The target is a BlaI/MecI/CopY family transcriptional regulator from Agathobacter: MRKKKTTNELSPCESLIMKIVWDAPQDIAVQDVITQLNERFQKDYARTTVVTFLGKMADKGYLNTYRKGRQAFVHPICDEAVYTRGIIKYDADFWFDGDSFKLMSALCSEKKLTKEEVDKIKELLDGIDC

The starting binder is a nanobody, numbered sequentially along its chain: QVQLQESGGGLVQAGGSLRLSCAASGSTSGIFAMGWYRQAPGKEREQVAGIKNGSFALYADSVKGRFTISRDNDTVYLQMNSLKPEDTAVYYCAARKRNRPYPYGGYEYWGQGTQVTVSS

Here is the predicted structure of the unmutated complex.
């Protein structure tokens, strides 16, 4: 039986916002989140929609919002590396029965890796003690 | 340990331009973000601009359209155009290695600062 992710999982839209927040070099203004959603992901959400998503994400513990002067800002709480490892583990467990080779094989079948990517992956694997 | 060294500060007339540089040295692998802060006498240090990976840049409203941050590997630049007397401050380079939770407005590594003075 598939293990259900907690109710704290990011929705698809929340994931776009969270990626913008994690990628930002500093706490990001809500207006800049809106701009980045449009420029990076071609999403034209109303400000009220973005604020609603930010509220839900804050309730889930992913980020905080706060005001500084006349602007609202977003500060990340959840560590991106921790979240992404959880997603990869979940998908590997669910779709590939926890088999990392099957996961890697699927990625390779979907897209041909460049020589540079192959070389970097080999270098990474050489550094792993199993 | 990351060491940050600013350069390019000085005295300039209002309307003029300056370009600040900051080079990171030491254990620079994994620098995630670099940025510029400034502190005028009697004021709190404020964020001016920040940049991640050379392409995602953010600016304080007070400098948008006048300042441009850029990054080449472990060197960050701040091109300051149309300078105003209000821009007078000590400018600090900052760097952060981790894309993890951090104190509000916190960066791990700081330079010594470079003085920018804009005369009217």
């Amino acid at each position: 039986m598939r293990k259900k992710k907690t109710t704290n999982e990011l929705s698809p839209c929340e994931s776009l916002i969270m990626k913008i927040v994690w990628d930002a070099p500093q706490d990001i203004a809500v207006q800049d989140v809106i701009t980045q959603l449009n420029e990076r992901f071609q999403k034209d959400y109303a400000r009220t929609t973005v604020v609603t998503f930010l509220g839900k994400m804050a309730d889930k513990g992913y980020l905080n919002t706060y005001r500084k002067g006349r602007q609202a800002f977003v500060h990340p709480i959840c560590d991106e590396a921790v979240y992404t490892r959880g997603i990869i583990k979940y998908d590997a467990d669910f779709w590939f029965d926890g088999d990392s080779f099957k996961l890697m094989s699927a990625l390779c079948s979907e897209k041909k890796l460049t020589k540079e990517e192959v070389d970097k992956i080999k270098e990474l694997l050489d550094g792993i003690d199993c | 340990q990351v060491q940050l060294q600013e350069s390019g500060g000085g005295l300039v007339q209002a309307g003029g331009s300056l370009r600040l540089s900051c080079a990171a040295s030491g254990s620079t692998s994994g620098i995630f973000a670099m940025g510029w802060y400034r502190q005028a006498p009697g004021k709190e240090r404020e964020q001016v601009a920040g940049i991640k990976n050379g392409s995602f840049a953010l600016y304080a409203d007070s400098v948008k359209g006048r300042f441009t941050i850029s990054r080449d590997n472990d060197t960050v630049y701040l091109q300051m155009n149309s300078l105003k007397p209000e821009d007078t401050a000590v400018y600090y380079c900052a760097a952060r290695k981790r894309n993890r939770p951090y104190p509000y407005g916190g960066y791990e590594y700081w330079g010594q600062g470079t003085q920018v003075t804009v005369s009217s």

All structures and binding outcomes here are computer predictions, and none has been measured.

Step 1. Does the R100->T variant gain or lose predicted affinity for the target?

Result: It loses predicted affinity. In the starting design, R100 in the binder's CDR3 loop lies against target D79 and forms a salt bridge with it. Threonine is short and uncharged, so it could not reproduce that pairing, which may account for the loss. The variant has no reliable modelled pose, leaving its own contacts unknown. The starting design remains the baseline.

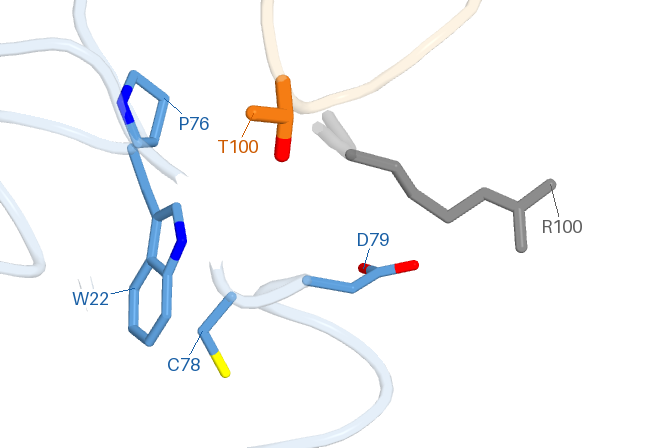
R100->T is overlaid on the earlier pose near target W22, P76 and D79, with the old side chain in gray, the new one in orange and target residues in blue. Throughout, dashed lines are the polar contacts of just the one model drawn; a bond that most other predictions lack is treated as absent in the text.

Step 2. If the binder carried Y104->D, would its predicted binding get stronger?

Result: No, it is predicted to weaken instead. Y104, also in CDR3, hydrogen-bonds to target N64 and rests against target Y66 and H75. Aspartate offers neither the reach nor the broad ring of tyrosine, and it brings a charge that is costly to bury. These are plausible causes, although the variant cannot be placed on the target with confidence. Y104 stays.

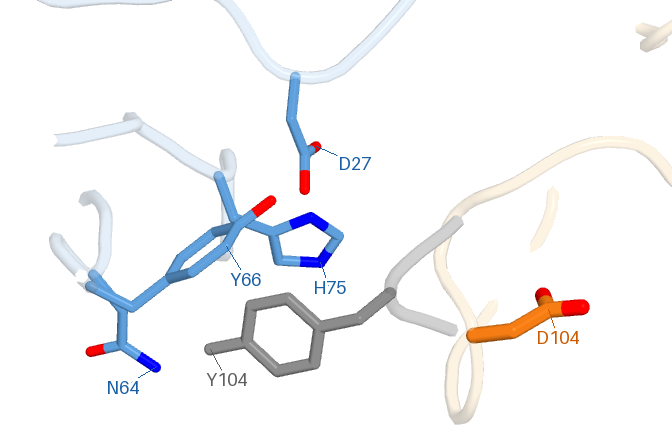
Y104->D is overlaid on the earlier pose beside target N64, Y66 and H75.

Step 3. Is predicted binding lost with R100->P?

Result: No, the prediction is a gain. Proline gives up the salt bridge to target D79 and settles against target W22 and P76. Nearby, binder Y102 gains a hydrogen bond to the backbone of target D27, while binder N99 loses its bond to target E80.

Threonine also removed the charge here and fared worse, so the benefit probably comes from proline itself. Its ring suits a nonpolar patch, and its restricted backbone may hold CDR3 in a useful shape. R100->P enters the baseline.

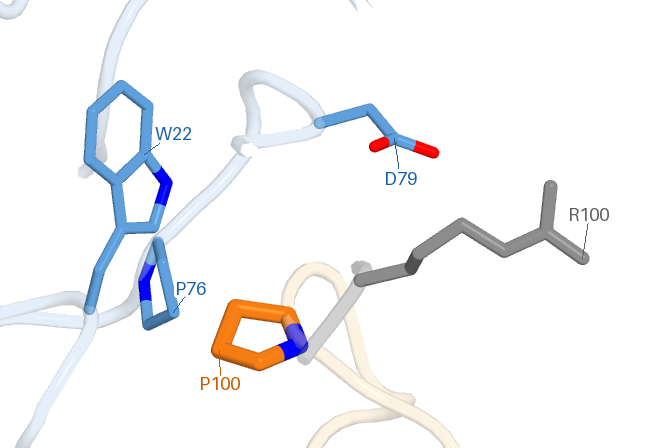
R100->P is shown with target W22, P76 and D79.

Step 4. Is there any predicted binding penalty from L58->F?

Result: Yes, a large penalty is predicted. L58 in the binder's CDR2 nestles among target P25, Q26, I28 and D32. Phenylalanine is also hydrophobic, but its rigid, flat ring may fit poorly where a branched leucine sits well. No dependable pose emerges to confirm this, and the baseline keeps L58.

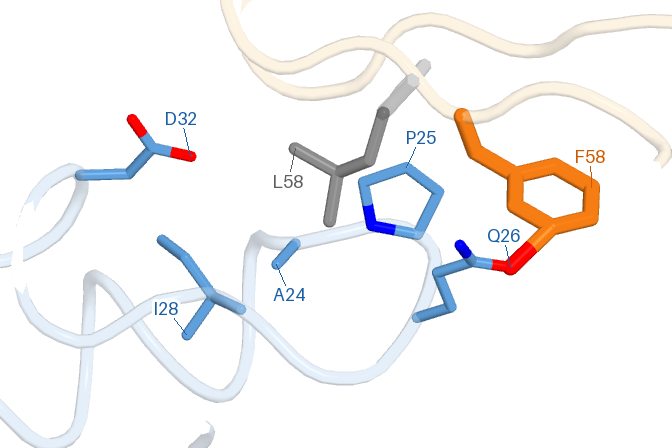
L58->F is shown with target P25, Q26, I28 and D32.

Step 5. What does F56->Y/L58->S do to the predicted strength of the complex?

Result: It weakens the modelled complex greatly. In the baseline, these CDR2 residues cover adjoining parts of the target: F56 lies over D23, A24, P25 and Q36, and L58 continues across P25, Q26, I28 and D32. Tyrosine adds a polar hydroxyl to the first position, while serine removes most of the nonpolar surface from the second. With both changed at once and no trustworthy pose, the loss cannot be assigned to either. Neither is kept.

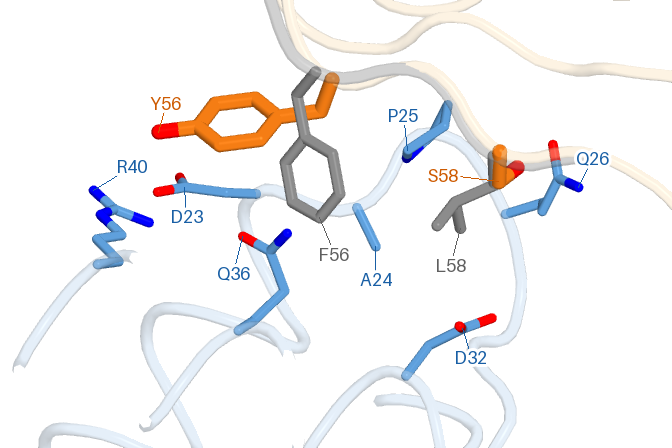
F56->Y/L58->S is overlaid on the earlier pose near target D23, P25, Q26, D32 and Q36.

Step 6. Does the Y107->I variant gain or lose predicted affinity?

Result: It loses a great deal of predicted affinity. Y107 in the binder's CDR3 hydrogen-bonds to the backbone of target P25. An isoleucine side chain cannot make that bond, and it puts a shorter, branched group in place of an aromatic ring. Either difference could matter, and the variant's pose is too uncertain to distinguish them. The baseline is unchanged.

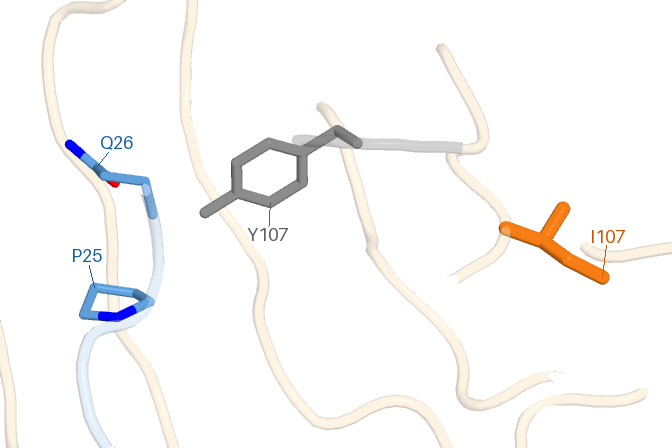
Y107->I is overlaid on the earlier pose next to target P25 and Q26.

Step 7. If the binder carried N99->K, would it be expected to bind more strongly?

Result: Yes, stronger binding is expected. The contacts do not explain why: in the current baseline, CDR3 residue N99 has no consistent contact with the target, and K99 has none either. A positive charge might be favorable at a distance from acidic target residues such as D79 and E80, but that is conjecture. N99->K is carried forward alongside R100->P.

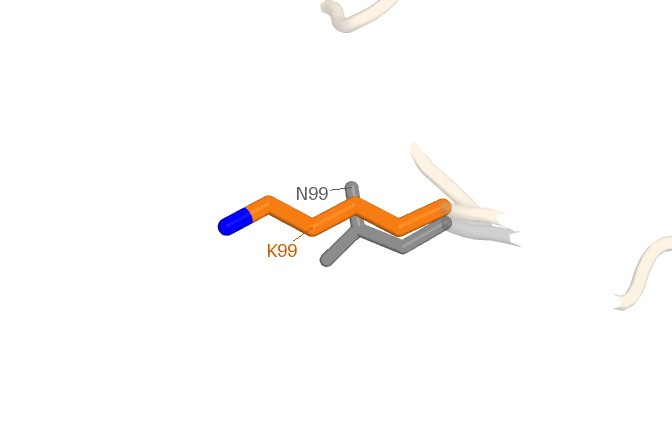
N99->K is shown with no target residue near enough to be drawn.

Step 8. Is predicted binding lost with F56->I?

Result: Yes, predicted binding declines. The ring of binder F56 now spans target I20, D23, A24, P25 and Q36, whereas isoleucine reaches only D23. The backbone hydrogen bond from binder G50 to target Q26 disappears too. Hydrophobic character alone seems insufficient here, and the breadth of the ring probably helps seat CDR2 as a whole. F56 is retained.

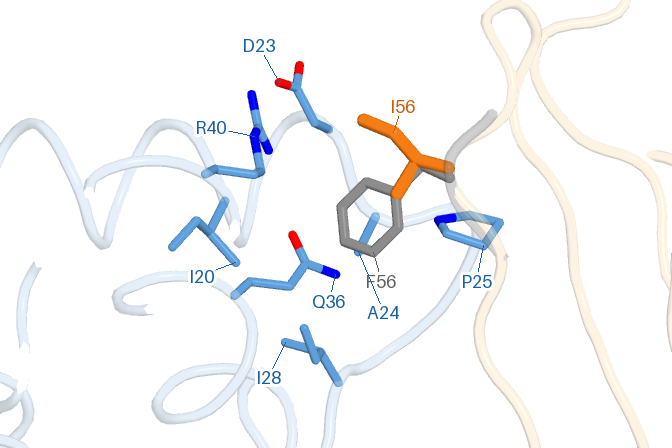
F56->I is shown with target I20, D23, A24, P25 and Q36.

Step 9. Does L58->Y carry any predicted binding penalty?

Result: Yes, the prediction shows a penalty. Tyrosine touches the same target residues as leucine, namely P25, Q26, I28 and D32, but its neighbors shift. Binder F56 leaves target A24 and P25 and picks up target R40. Binder G50 loses its backbone hydrogen bond to target Q26, although binder Y102 gains a bond to the backbone of that residue.

Together with step 4, this suggests that an aromatic ring at position 58 crowds the CDR2 arrangement. The contacts leave open why tyrosine costs less than phenylalanine. Leucine stays.

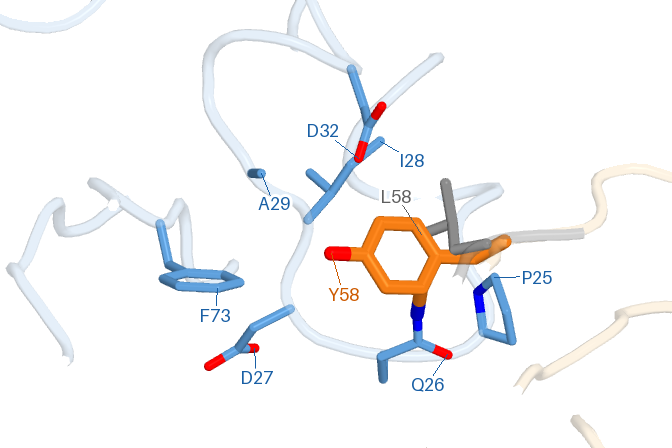
L58->Y is shown with target P25, Q26, I28 and D32.

Step 10. What does A33->L/Y102->W do to the strength of the modelled complex?

Result: It is predicted to weaken it sharply. A33 in the binder's CDR1 sits against target P25. Binder Y102 lies against target Q26, H75 and P76, hydrogen-bonds to both the side chain and backbone of target D27, and uses its own backbone to bond with H75.

Leucine could crowd P25, while tryptophan is bulkier than tyrosine and lacks its hydroxyl. The pair yields no convincing pose, and this step cannot separate their effects. Both substitutions are dropped.

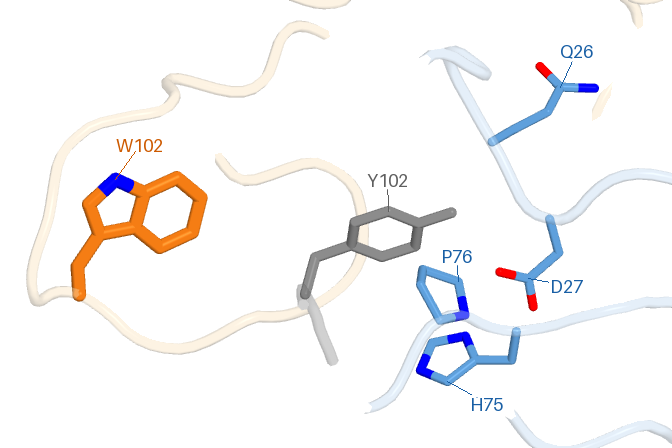
Y102->W is overlaid on the earlier pose among target Q26, D27, H75 and P76.

Step 11. Is the P101->R variant predicted to gain or lose affinity?

Result: It is predicted to lose affinity. P101 in the binder's CDR3 rests on target I77 and D79. Arginine keeps only the D79 contact and forms no salt bridge there, despite the opposite charges.

Some contacts appear elsewhere: binder K99 pairs with target E80, binder K52 touches target P25, and binder Y102 makes a backbone hydrogen bond with target P76. However, binder P100 leaves target W22, Y102 leaves target Q26, and binder R96 loses a hydrogen bond to the backbone of P25. Such scattered changes suggest that proline was holding the loop in shape. P101 remains.

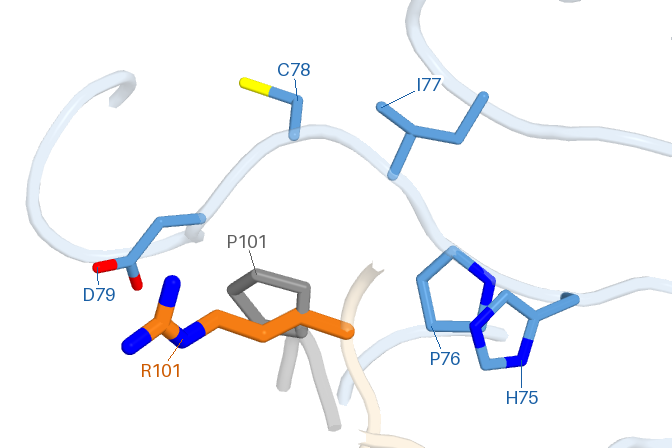
P101->R is shown with target P76, I77 and D79.

Step 12. If the binder carried Y102->S, would its computed binding get stronger?

Result: No, computed binding becomes much weaker. Serine has a hydroxyl but lacks tyrosine's ring and length, and it keeps none of the steady contacts with target Q26, D27, H75 and P76. Binder R96 also loses its hydrogen bond to target P25, and binder Y104 loses its bond to target N64. A new contact between binder F32 and target D23 does not make up for this. Y102 appears to anchor the surrounding loop, and it stays in the baseline.

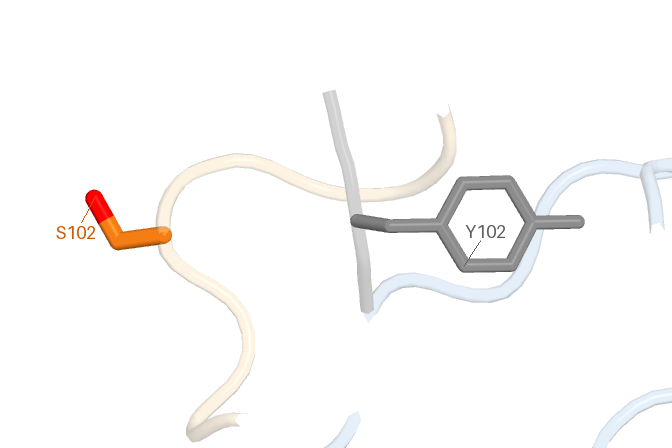
Y102->S is shown with the old binder overlaid on the new pose and no target residue close enough to be drawn.

Step 13. Is predicted binding lost with Y104->D, now that the baseline carries K99 and P100?

Result: Yes, predicted binding declines, as in step 2. This time a pose is available, and it shows aspartate making no lasting contact where tyrosine engaged target N64, Y66 and H75. Binder Y102 also slips off target P76, while binder F56 picks up target I28 and binder P101 picks up target C78. A loss in both backgrounds supports the inference that this site needs tyrosine's reach and ring. Y104 is kept.

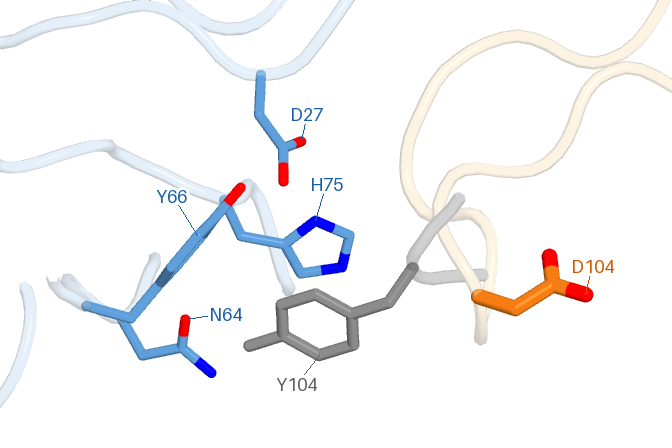
Y104->D is shown with target N64, Y66 and H75.

Step 14. Is any binding penalty expected from P100->K?

Result: Yes, a heavy one is expected. Lysine gives up proline's fit against target W22 and P76 and finds no stable partner, so it does not restore the salt bridge that arginine once made. Binder Y102 loses its contact with target Q26 and its hydrogen bonds to target D27, and binder K99 ends up near the like-charged target K19. Binder F32 and F56 gain contacts with target D23 and I28, respectively, without offsetting the loss.

Set beside the arginine and threonine versions, this suggests that proline's shape and rigidity are worth more here than a positive charge. P100 stays.

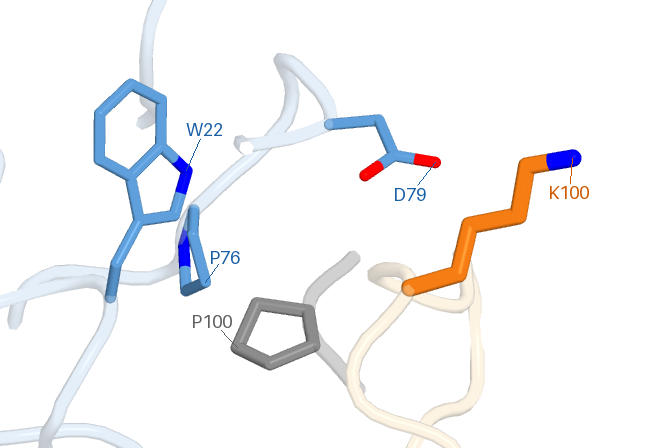
P100->K is shown with target W22, P76 and D79.

Step 15. What does K52->T/Y107->W do to the predicted strength of the complex?

Result: It strengthens the modelled complex. In CDR2, K52 lay against target D23 and formed a salt bridge with it, whereas the compact threonine sits against target P25. In CDR3, tryptophan gives up tyrosine's hydrogen bond to the P25 backbone and only grazes target P25 and Q26.

An exposed salt bridge can be worth little, because water competes for both charges. The lost hydrogen bond is also dispensable in this combination, which hints that isoleucine's problem in step 6 was the missing aromatic bulk. Neither substitution is tested alone, so the credit belongs to the pair, and both join the baseline.

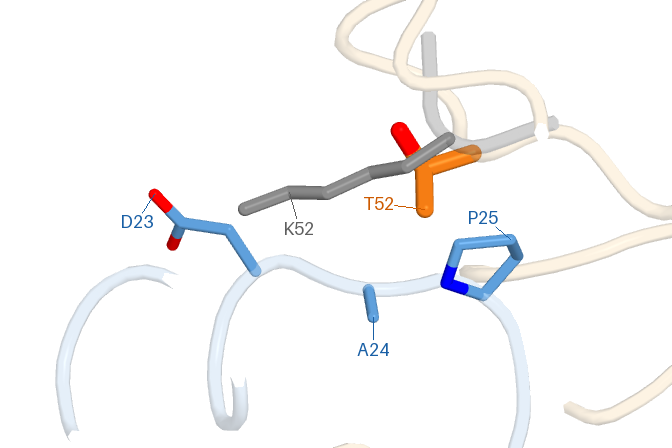
K52->T is shown with target D23, A24 and P25.

Step 16. Does the F32->L variant gain or lose predicted affinity?

Result: Neither; predicted affinity is about the same. F32 in the binder's CDR1 only brushes target W22, D23 and A24, and leucine makes no persistent contact. The position seems to lie at the rim of the interface, where the ring contributes little. The baseline keeps F32.

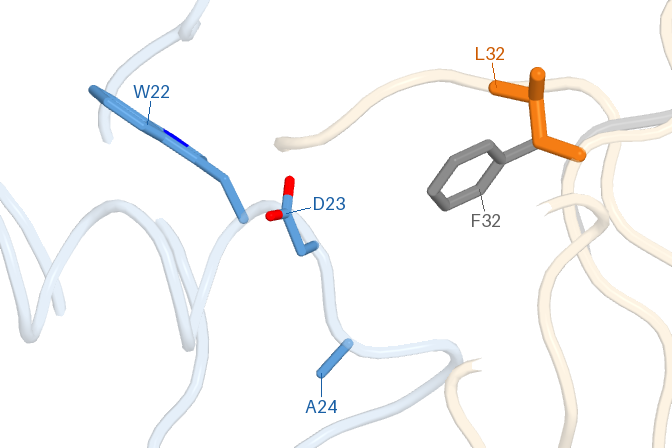
F32->L is shown with target W22, D23 and A24.

The best design overall carries K52->T/N99->K/R100->P/Y107->W: QVQLQESGGGLVQAGGSLRLSCAASGSTSGIFAMGWYRQAPGKEREQVAGITNGSFALYADSVKGRFTISRDNDTVYLQMNSLKPEDTAVYYCAARKRKPPYPYGGWEYWGQGTQVTVSS

Its predicted binding is far better than that of the starting design, though the modelled interface is only moderately confident.

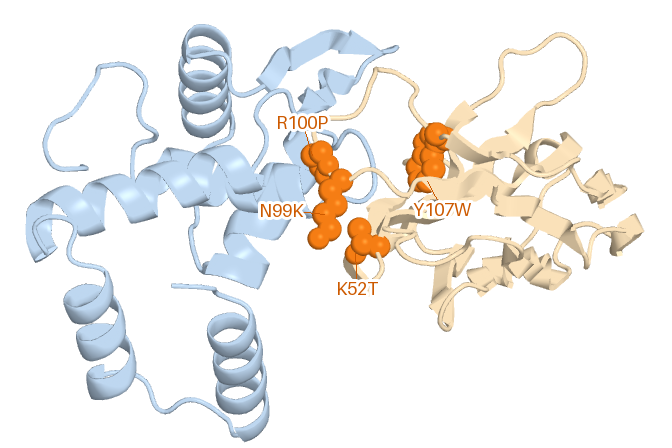
The whole final complex is shown with the target in pale blue, the binder in pale orange and the side chains that differ from the start as orange spheres.

The predictions favor a binder that closely surrounds the target loop at P25 and Q26. Binder A33, T52, F56 and L58 all meet P25, while binder Q47 and G50 hydrogen-bond to Q26 and binder R96 bonds to the P25 backbone. Position 56 does best with a broad phenylalanine ring and position 58 with a branched leucine. In the framework, K64 pairs with target D32 and D61 bonds to target Q71, though neither was varied.

In CDR3, the predictions favor prolines at 100 and 101 against target W22, P76, I77 and D79, followed by tyrosines at 102 and 104 that combine ring contacts with hydrogen bonds around target D27, N64, Y66 and H75. They also favor lysine at 99, for unclear reasons, and threonine at 52 together with tryptophan at 107.

They argue against aromatic rings at 58, isoleucine at 56 or 107, small polar residues at 102 or 104, and exchanging either proline for a long, positive side chain. Although this face of the target is rich in acidic residues, the modelled binder is generally better served by close fit and a firm loop than by additional salt bridges.